# Designing a minibinder against a RelE/ParE family toxin

The target is a RelE/ParE family toxin from a type II toxin-antitoxin system of Planctomycetales.

Target sequence: MTYSVVVTQRAKDDLRHYYAVAAKHAPETATRWLDRFEDALQTLSANPTRCPLAPENDLVVQPIYQLFFGKRAGRYRALFTIDGNQVLVLHIRRGAMDKAAEADLFG

Starting 63-residue minibinder: SPFDGPKDSPEYLADLIQLRRLTQAYIDRRRGDPAKANLVAFLEEHYRLISEKIATSRRALAQ

The two are predicted to dock like this:
Amino acid sequence: MTYSVVVTQRAKDDLRHYYAVAAKHAPETATRWLDRFEDALQTLSANPTRCPLAPENDLVVQPIYQLFFGKRAGRYRALFTIDGNQVLVLHIRRGAMDKAAEADLFG
Amino acid sequence: SPFDGPKDSPEYLADLIQLRRLTQAYIDRRRGDPAKANLVAFLEEHYRLISEKIATSRRALAQ
């Protein structure tokens, strides 16, 4: 089954934020980060449930998954849920230590 | 954040100008690459938003 990957406005705002930070401090790595982000999201069109549940899953009734991307340490994660044949990317967060509040997940 | 900084800061304006240049360079390099089409479309919208922030910052600095 192939999923349609949709990026929410909040996830777009997160992307704008992290890209701008990267562009200021390490412009040459910012473009590689953008490539890694897009490549990672494209993998969600197939078998997105292979990804682990996110810690934020305990805040809501909908299953919330996480996809790690970036350098080897997993510096970033995309939080997503599945709705029918759609993957909804809700947030981009730094690592597992930056847990989102329920209001932020669907706001 | 370099994207949402203080409008009357010369550093903020400089950050925005650098961000726009990088964004345009990426768009130019990846335009026509079907694997990056969605990202390019996002960055084209981002370029427009950066340009609006640059204009606002220039007006604030002129005061």

The site is largely helical. Target Lys12, Arg16 and Lys24 supply positive charge, Asp35, Glu38 and Asp39 form an acidic patch, and Leu15, Tyr19, Ala20 and Leu34 offer nonpolar surface. The binder meets it with two helices and nearby loops.

All structures and binding effects here are computed, not measured, and may be mistaken. Each trial makes replacements in the baseline, the best binder design so far.

## Trial 1: P2V

Is it true that P2V would leave binding unaffected?

Prediction: No, binding would drop. Binder Pro2, in the opening loop, rests against target Ala20, Val21 and Lys24. Valine loses Ala20, and binder Phe3 leaves target Arg16. Proline's rigid ring may hold this loop in position, and it stays.

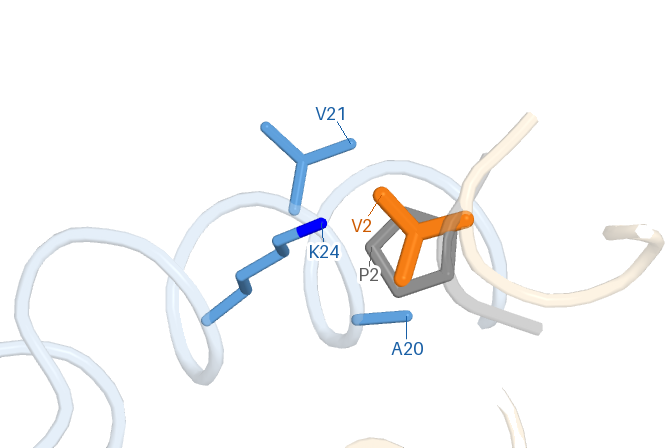
P2V beside target Ala20, Val21 and Lys24, with the old side chain gray, the new one orange and target residues blue. These views use one predicted model apiece and draw its polar contacts as dashes; only those that persist from model to model count as bonds in the text.

## Trial 2: R29M and R30K

Would the R29M, R30K variant be a stronger or a weaker candidate?

Prediction: Much weaker, it seems. In the binder's first helix, Arg29 only grazes target Thr31, while Arg30 forms a salt bridge with target Asp35. The variant cannot be placed reliably on the target, so its contacts offer no explanation, and neither replacement can be singled out. Both are dropped.

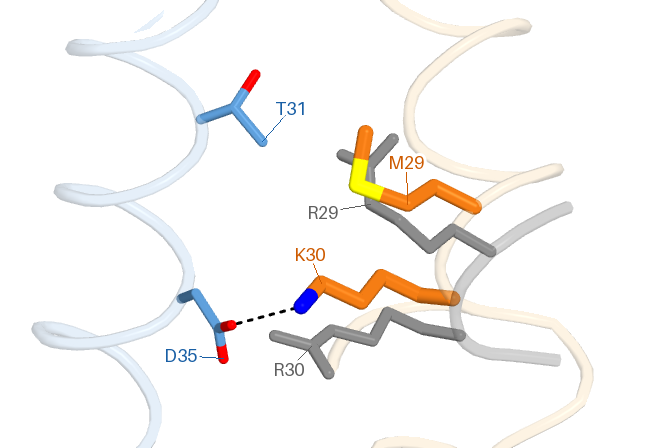
R29M and R30K near target Thr31 and Asp35.

## Trial 3: F3L and H46F

Would ordering F3L with H46F give a better binder than the baseline?

Prediction: Yes, a better binder. In the binder's opening loop, Leu3 keeps the contact with target Arg16 and adds Ala20. In its second helix, Phe46 lies against target Arg16 and Tyr19, as histidine did. Binder Glu45 gains a salt bridge to Arg16, while binder Pro2 loses target Lys24.

A less polar ring may suit the tyrosine and the arginine's hydrocarbon stem, but this trial cannot divide the credit. Both replacements enter the baseline.

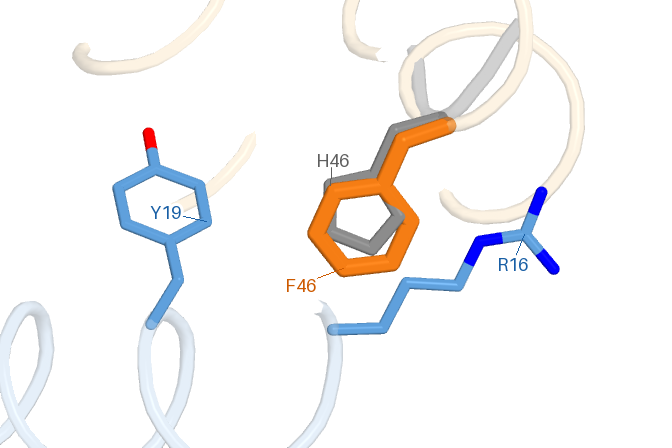
H46F beside target Arg16 and Tyr19.

## Trial 4: A35L

A quick check on A35L: gain, loss, or wash?

Prediction: A wash. Binder residue 35, in the loop between the helices, hydrogen-bonds to target Gln42 through its backbone, which either side chain allows. Binder Leu3 loses target Arg16 at no evident cost. The baseline keeps Ala35.

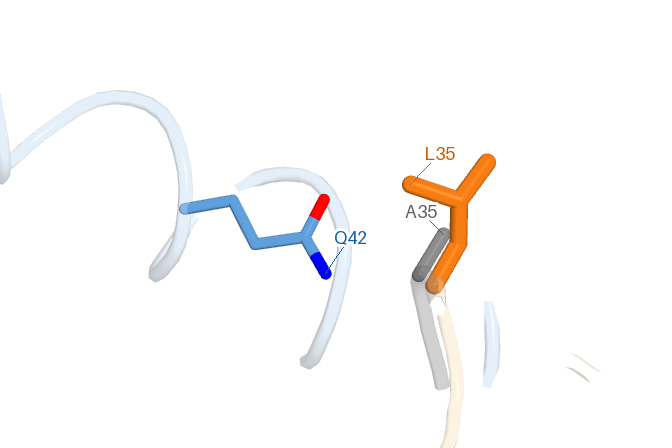
A35L near target Gln42.

## Trial 5: L3F and F46D

What do L3F and F46D do to binding?

Prediction: They weaken it. Binder Phe3 touches target Arg16 but not Ala20. Binder Asp46 gains a salt bridge to Arg16 but gives up target Tyr19. Among other shifts, binder Leu22 stops packing against target Tyr19 and Thr31. The charge pair may not repay the lost nonpolar contact, though either replacement could be responsible. Neither is kept.

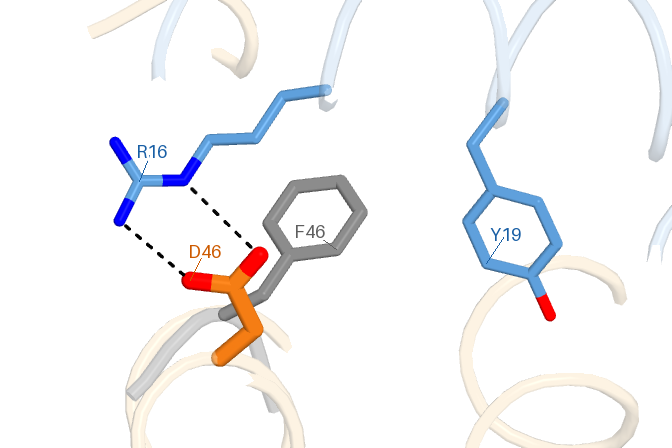
F46D beside target Arg16 and Tyr19.

## Trial 6: L22F

Is it true that L22F would make no difference to binding?

Prediction: No, binding would fall. Leu22, in the binder's first helix, nestles among target Tyr19, Ala23, Pro27 and Thr31. Phenylalanine retains only Pro27, and binder Gln18 loses its hydrogen bond to the Ala23 backbone. The larger, flat ring probably fits this space poorly, and Leu22 stays.

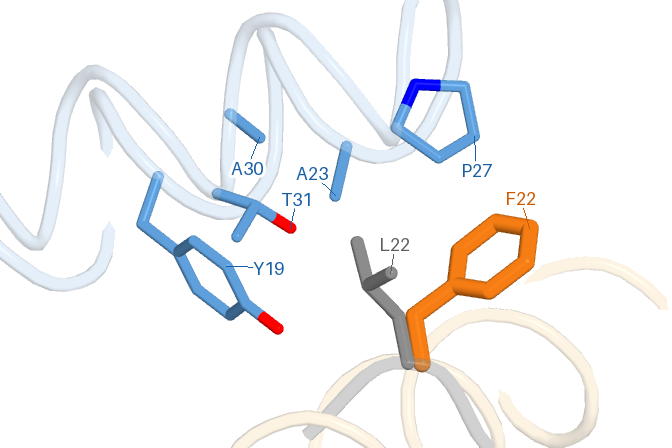
L22F among target Tyr19, Ala23, Pro27, Ala30 and Thr31.

## Trial 7: L39K

Would the L39K variant be a stronger or a weaker candidate?

Prediction: Far weaker, it seems. Leu39, in the binder's second helix, sits against target Leu34 and Glu38. Lysine keeps Glu38 and forms salt bridges with target Asp35 and Asp39, but abandons Leu34. Hydrogen bonds to target Ala23 and Gln42 also disappear. Nonpolar packing appears to matter more here than matching the nearby charge. The baseline is unchanged.

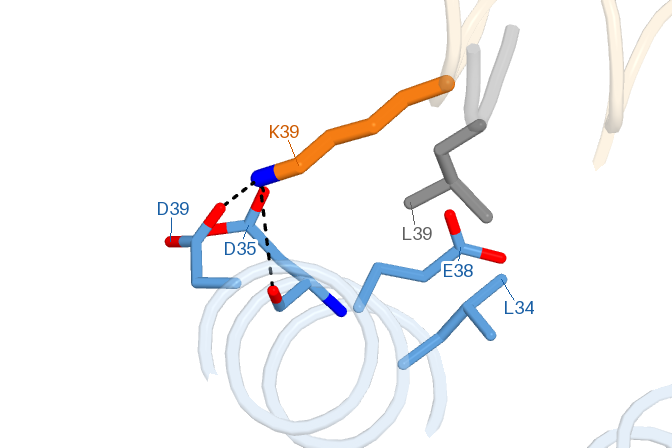
L39K near target Leu34, Asp35, Glu38 and Asp39.

## Trial 8: L3F

Would ordering L3F alone give a better binder?

Prediction: No, an equivalent one. Binder Leu3 touches target Arg16 and Ala20, whereas Phe3 makes no lasting contact, so this loop position seems to contribute little. Leu3 stays.

This variant is the starting design plus H46F, which points to H46F as the source of the gain in trial 3. It likewise implicates F46D in trial 5.

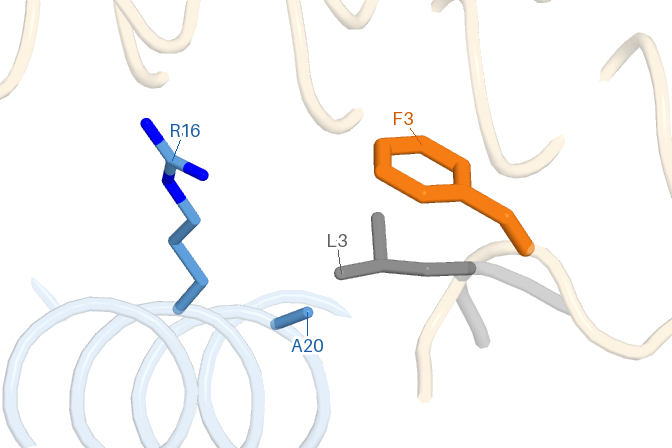
L3F beside target Arg16 and Ala20.

## Trial 9: R30L

Is R30L a gain, a loss, or a wash?

Prediction: A loss. Binder Arg30 pairs with target Asp35, while uncharged leucine finds no stable partner. Other contacts rearrange: binder Tyr26 gains a hydrogen bond to the target Thr31 backbone, for example, and binder Leu19 loses target Tyr19. The salt bridge probably helps secure this end of the first helix. Arg30 stays.

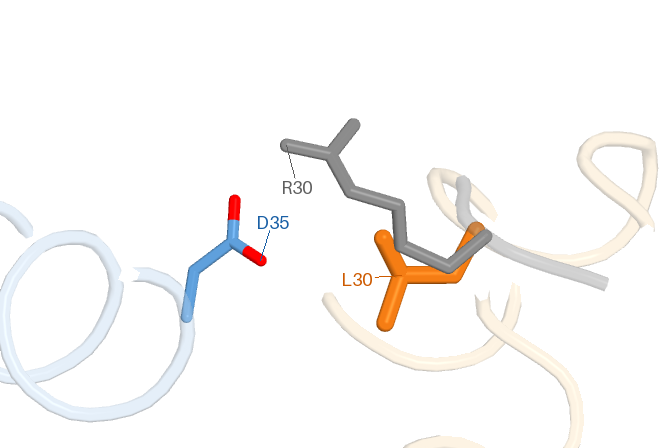
R30L near target Asp35.

## Trial 10: L39H and L49I

What do L39H and L49I do to binding?

Prediction: They weaken it greatly. Both second-helix positions keep their partners, binder His39 touching target Leu34 and Glu38, and binder Ile49 touching target Arg16. The first helix loses some contacts with target Tyr19, Ala23 and Lys24. Histidine's polarity may be unwelcome beside Leu34, but the local contacts do not explain so large a drop or identify its source. Neither replacement is kept.

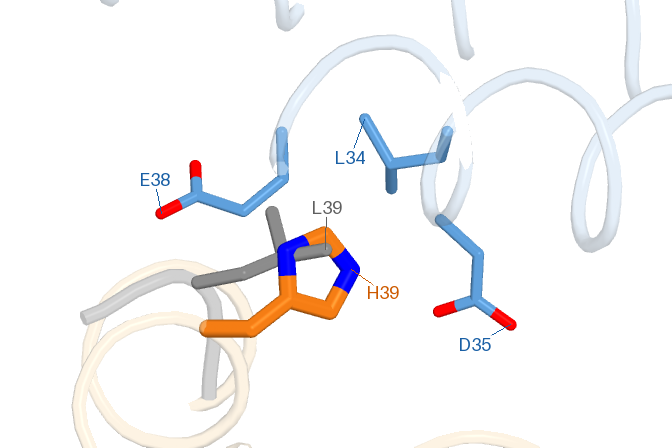
L39H near target Leu34, Asp35 and Glu38.

## Trial 11: F42M

Is it true that F42M would leave binding unaffected?

Prediction: No, binding would rise. Phe42, in the binder's second helix, contacts target Lys12, Leu15 and Arg16. Methionine exchanges Arg16 for Val7, on a target strand. Binder Leu39 now reaches target Phe37, and binder Glu45 adds a salt bridge to Lys12, although a few contacts lapse, including the bridge from binder Lys36 to target Asp35.

The flexible nonpolar chain may settle where a rigid ring cannot. F42M joins the baseline.

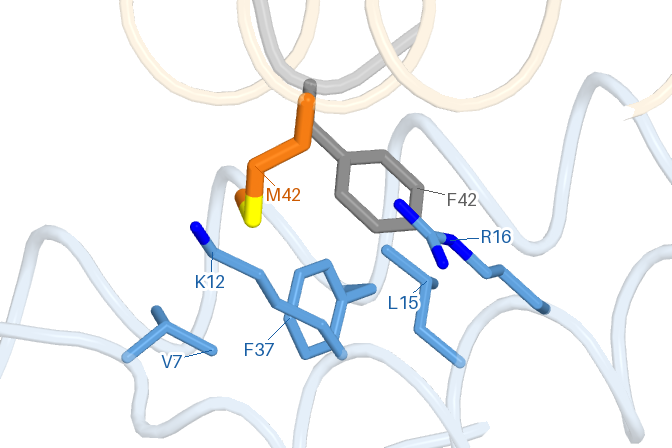
F42M among target Val7, Lys12, Leu15, Arg16 and Phe37.

## Trial 12: D15E and F46Y

Would the D15E, F46Y variant be a stronger or a weaker candidate?

Prediction: Weaker, it seems. Glu15, in the binder's first helix, preserves the salt bridge to target Lys24, and binder Tyr46 still meets target Arg16 and Tyr19. Binder Leu43 loses target Leu34, while binder Met42 gains a backbone hydrogen bond to Arg16. These small shifts do not clearly explain the result or implicate either replacement. The baseline stands.

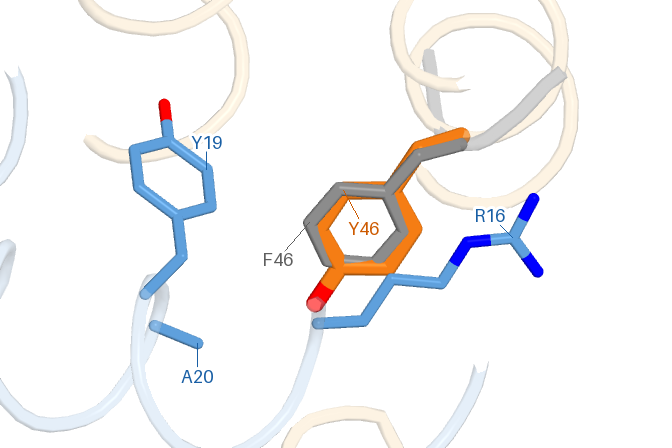
F46Y beside target Arg16, Tyr19 and Ala20.

## Trial 13: L49I

Would ordering L49I alone give a better binder?

Prediction: No, an equivalent one. Binder Leu49 leans on target Arg16, which isoleucine only brushes, so close contact here seems dispensable. This suggests that L39H drives the loss in trial 10, although that baseline lacks Met42. Leu49 stays.

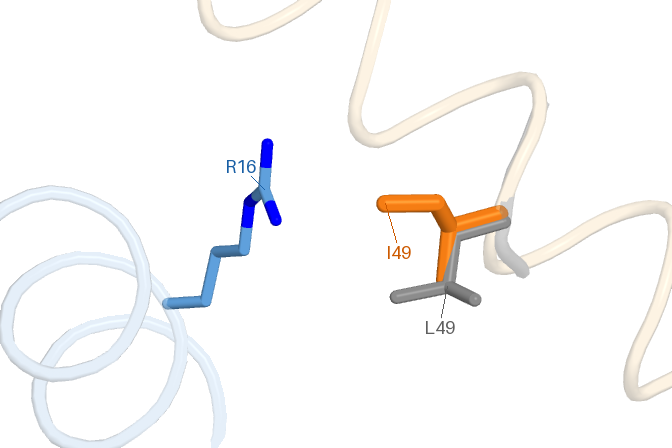
L49I near target Arg16.

## Trial 14: D15S and L43F

A quick check on D15S with L43F: gain, loss, or wash?

Prediction: A large loss. Serine at binder position 15 gives up the salt bridge to target Lys24. Phe43, in the binder's second helix, keeps target Leu34 and adds Tyr19, but binder Leu22 loses target Tyr19 and Thr31, and binder Thr23 loses its backbone hydrogen bond to Tyr19. The missing charge, crowding around the tyrosine, or both could be responsible. Neither replacement is kept.

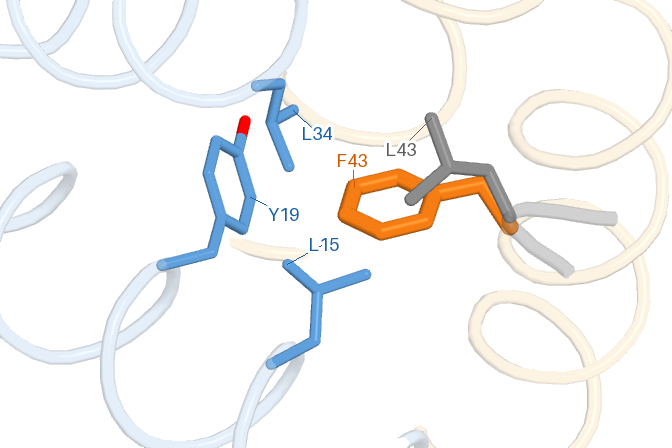
L43F among target Leu15, Tyr19 and Leu34.

## Trial 15: L19M and L39R

What do L19M and L39R do to binding?

Prediction: They weaken it sharply. Met19, in the binder's first helix, keeps target Ala20 but loses Tyr19. Binder Arg39 leaves target Leu34 and Phe37 for salt bridges with Asp35 and Asp39, while binder Lys36 loses its own bridge to Asp39. The resemblance to L39K suggests that charge again substitutes poorly for packing, though L19M may contribute. Both are dropped.

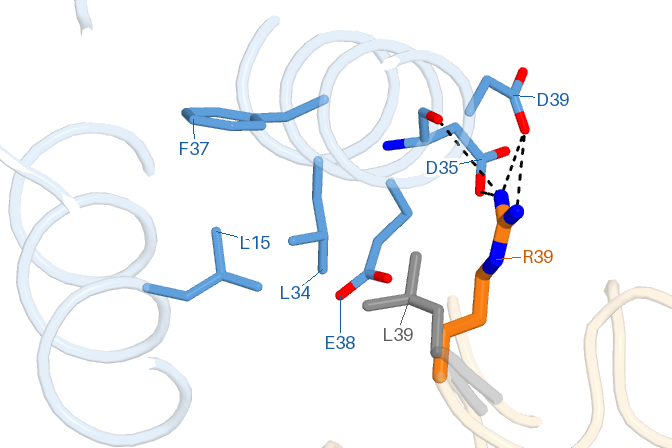
L39R among target Leu15, Leu34, Asp35, Phe37, Glu38 and Asp39.

## Trial 16: F46E

Is it true that F46E would leave binding unchanged?

Prediction: No, binding would drop. Binder Phe46 spans target Arg16 and Tyr19, whereas glutamate forms a salt bridge with the arginine and loses the tyrosine. As with aspartate, the charge pair appears to be worth less than a nonpolar ring covering both. Phe46 stays.

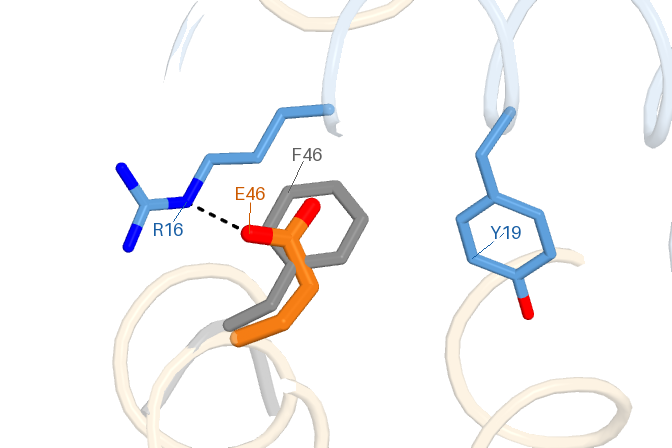
F46E beside target Arg16 and Tyr19.

## The design with F3L, F42M and H46F

The best design overall is the baseline from trial 11. It is predicted to bind far better than the start, and its interface is modelled with confidence.

Final sequence: SPLDGPKDSPEYLADLIQLRRLTQAYIDRRRGDPAKANLVAMLEEFYRLISEKIATSRRALAQ

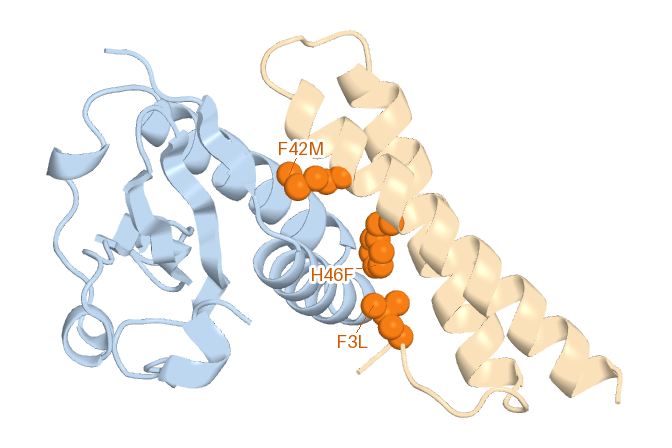
The final complex, with the target pale blue, the binder pale orange and the F3L, F42M and H46F side chains as orange spheres.

## What this target wants from a binder

The predictions favor a nonpolar core of well-fitted side chains. The gains come from flexible methionine at binder position 42, against target Val7, Lys12 and Leu15, and phenylalanine at 46, across target Arg16 and Tyr19. Leucine is preferred at binder position 22, beside target Tyr19, and at 39, against target Leu34 and Phe37. Binder Leu19 and Leu43 complete this surface, though neither is tested alone.

Around the core, the predictions favor keeping binder Arg30 opposite target Asp35 and proline at binder position 2. Binder Asp15 opposite target Lys24 may also matter, but it changes only in paired trials. Binder Thr23, Tyr26, Lys36 and Glu45 make polar contacts whose value is untested, while positions 3, 35 and 49 tolerate the nonpolar alternatives tried.

The predictions argue against a bulky ring at binder position 22, a positive or polar side chain at 39, and an acid at 46. At both 39 and 46, variants that gain salt bridges at the expense of nonpolar packing are expected to bind more weakly.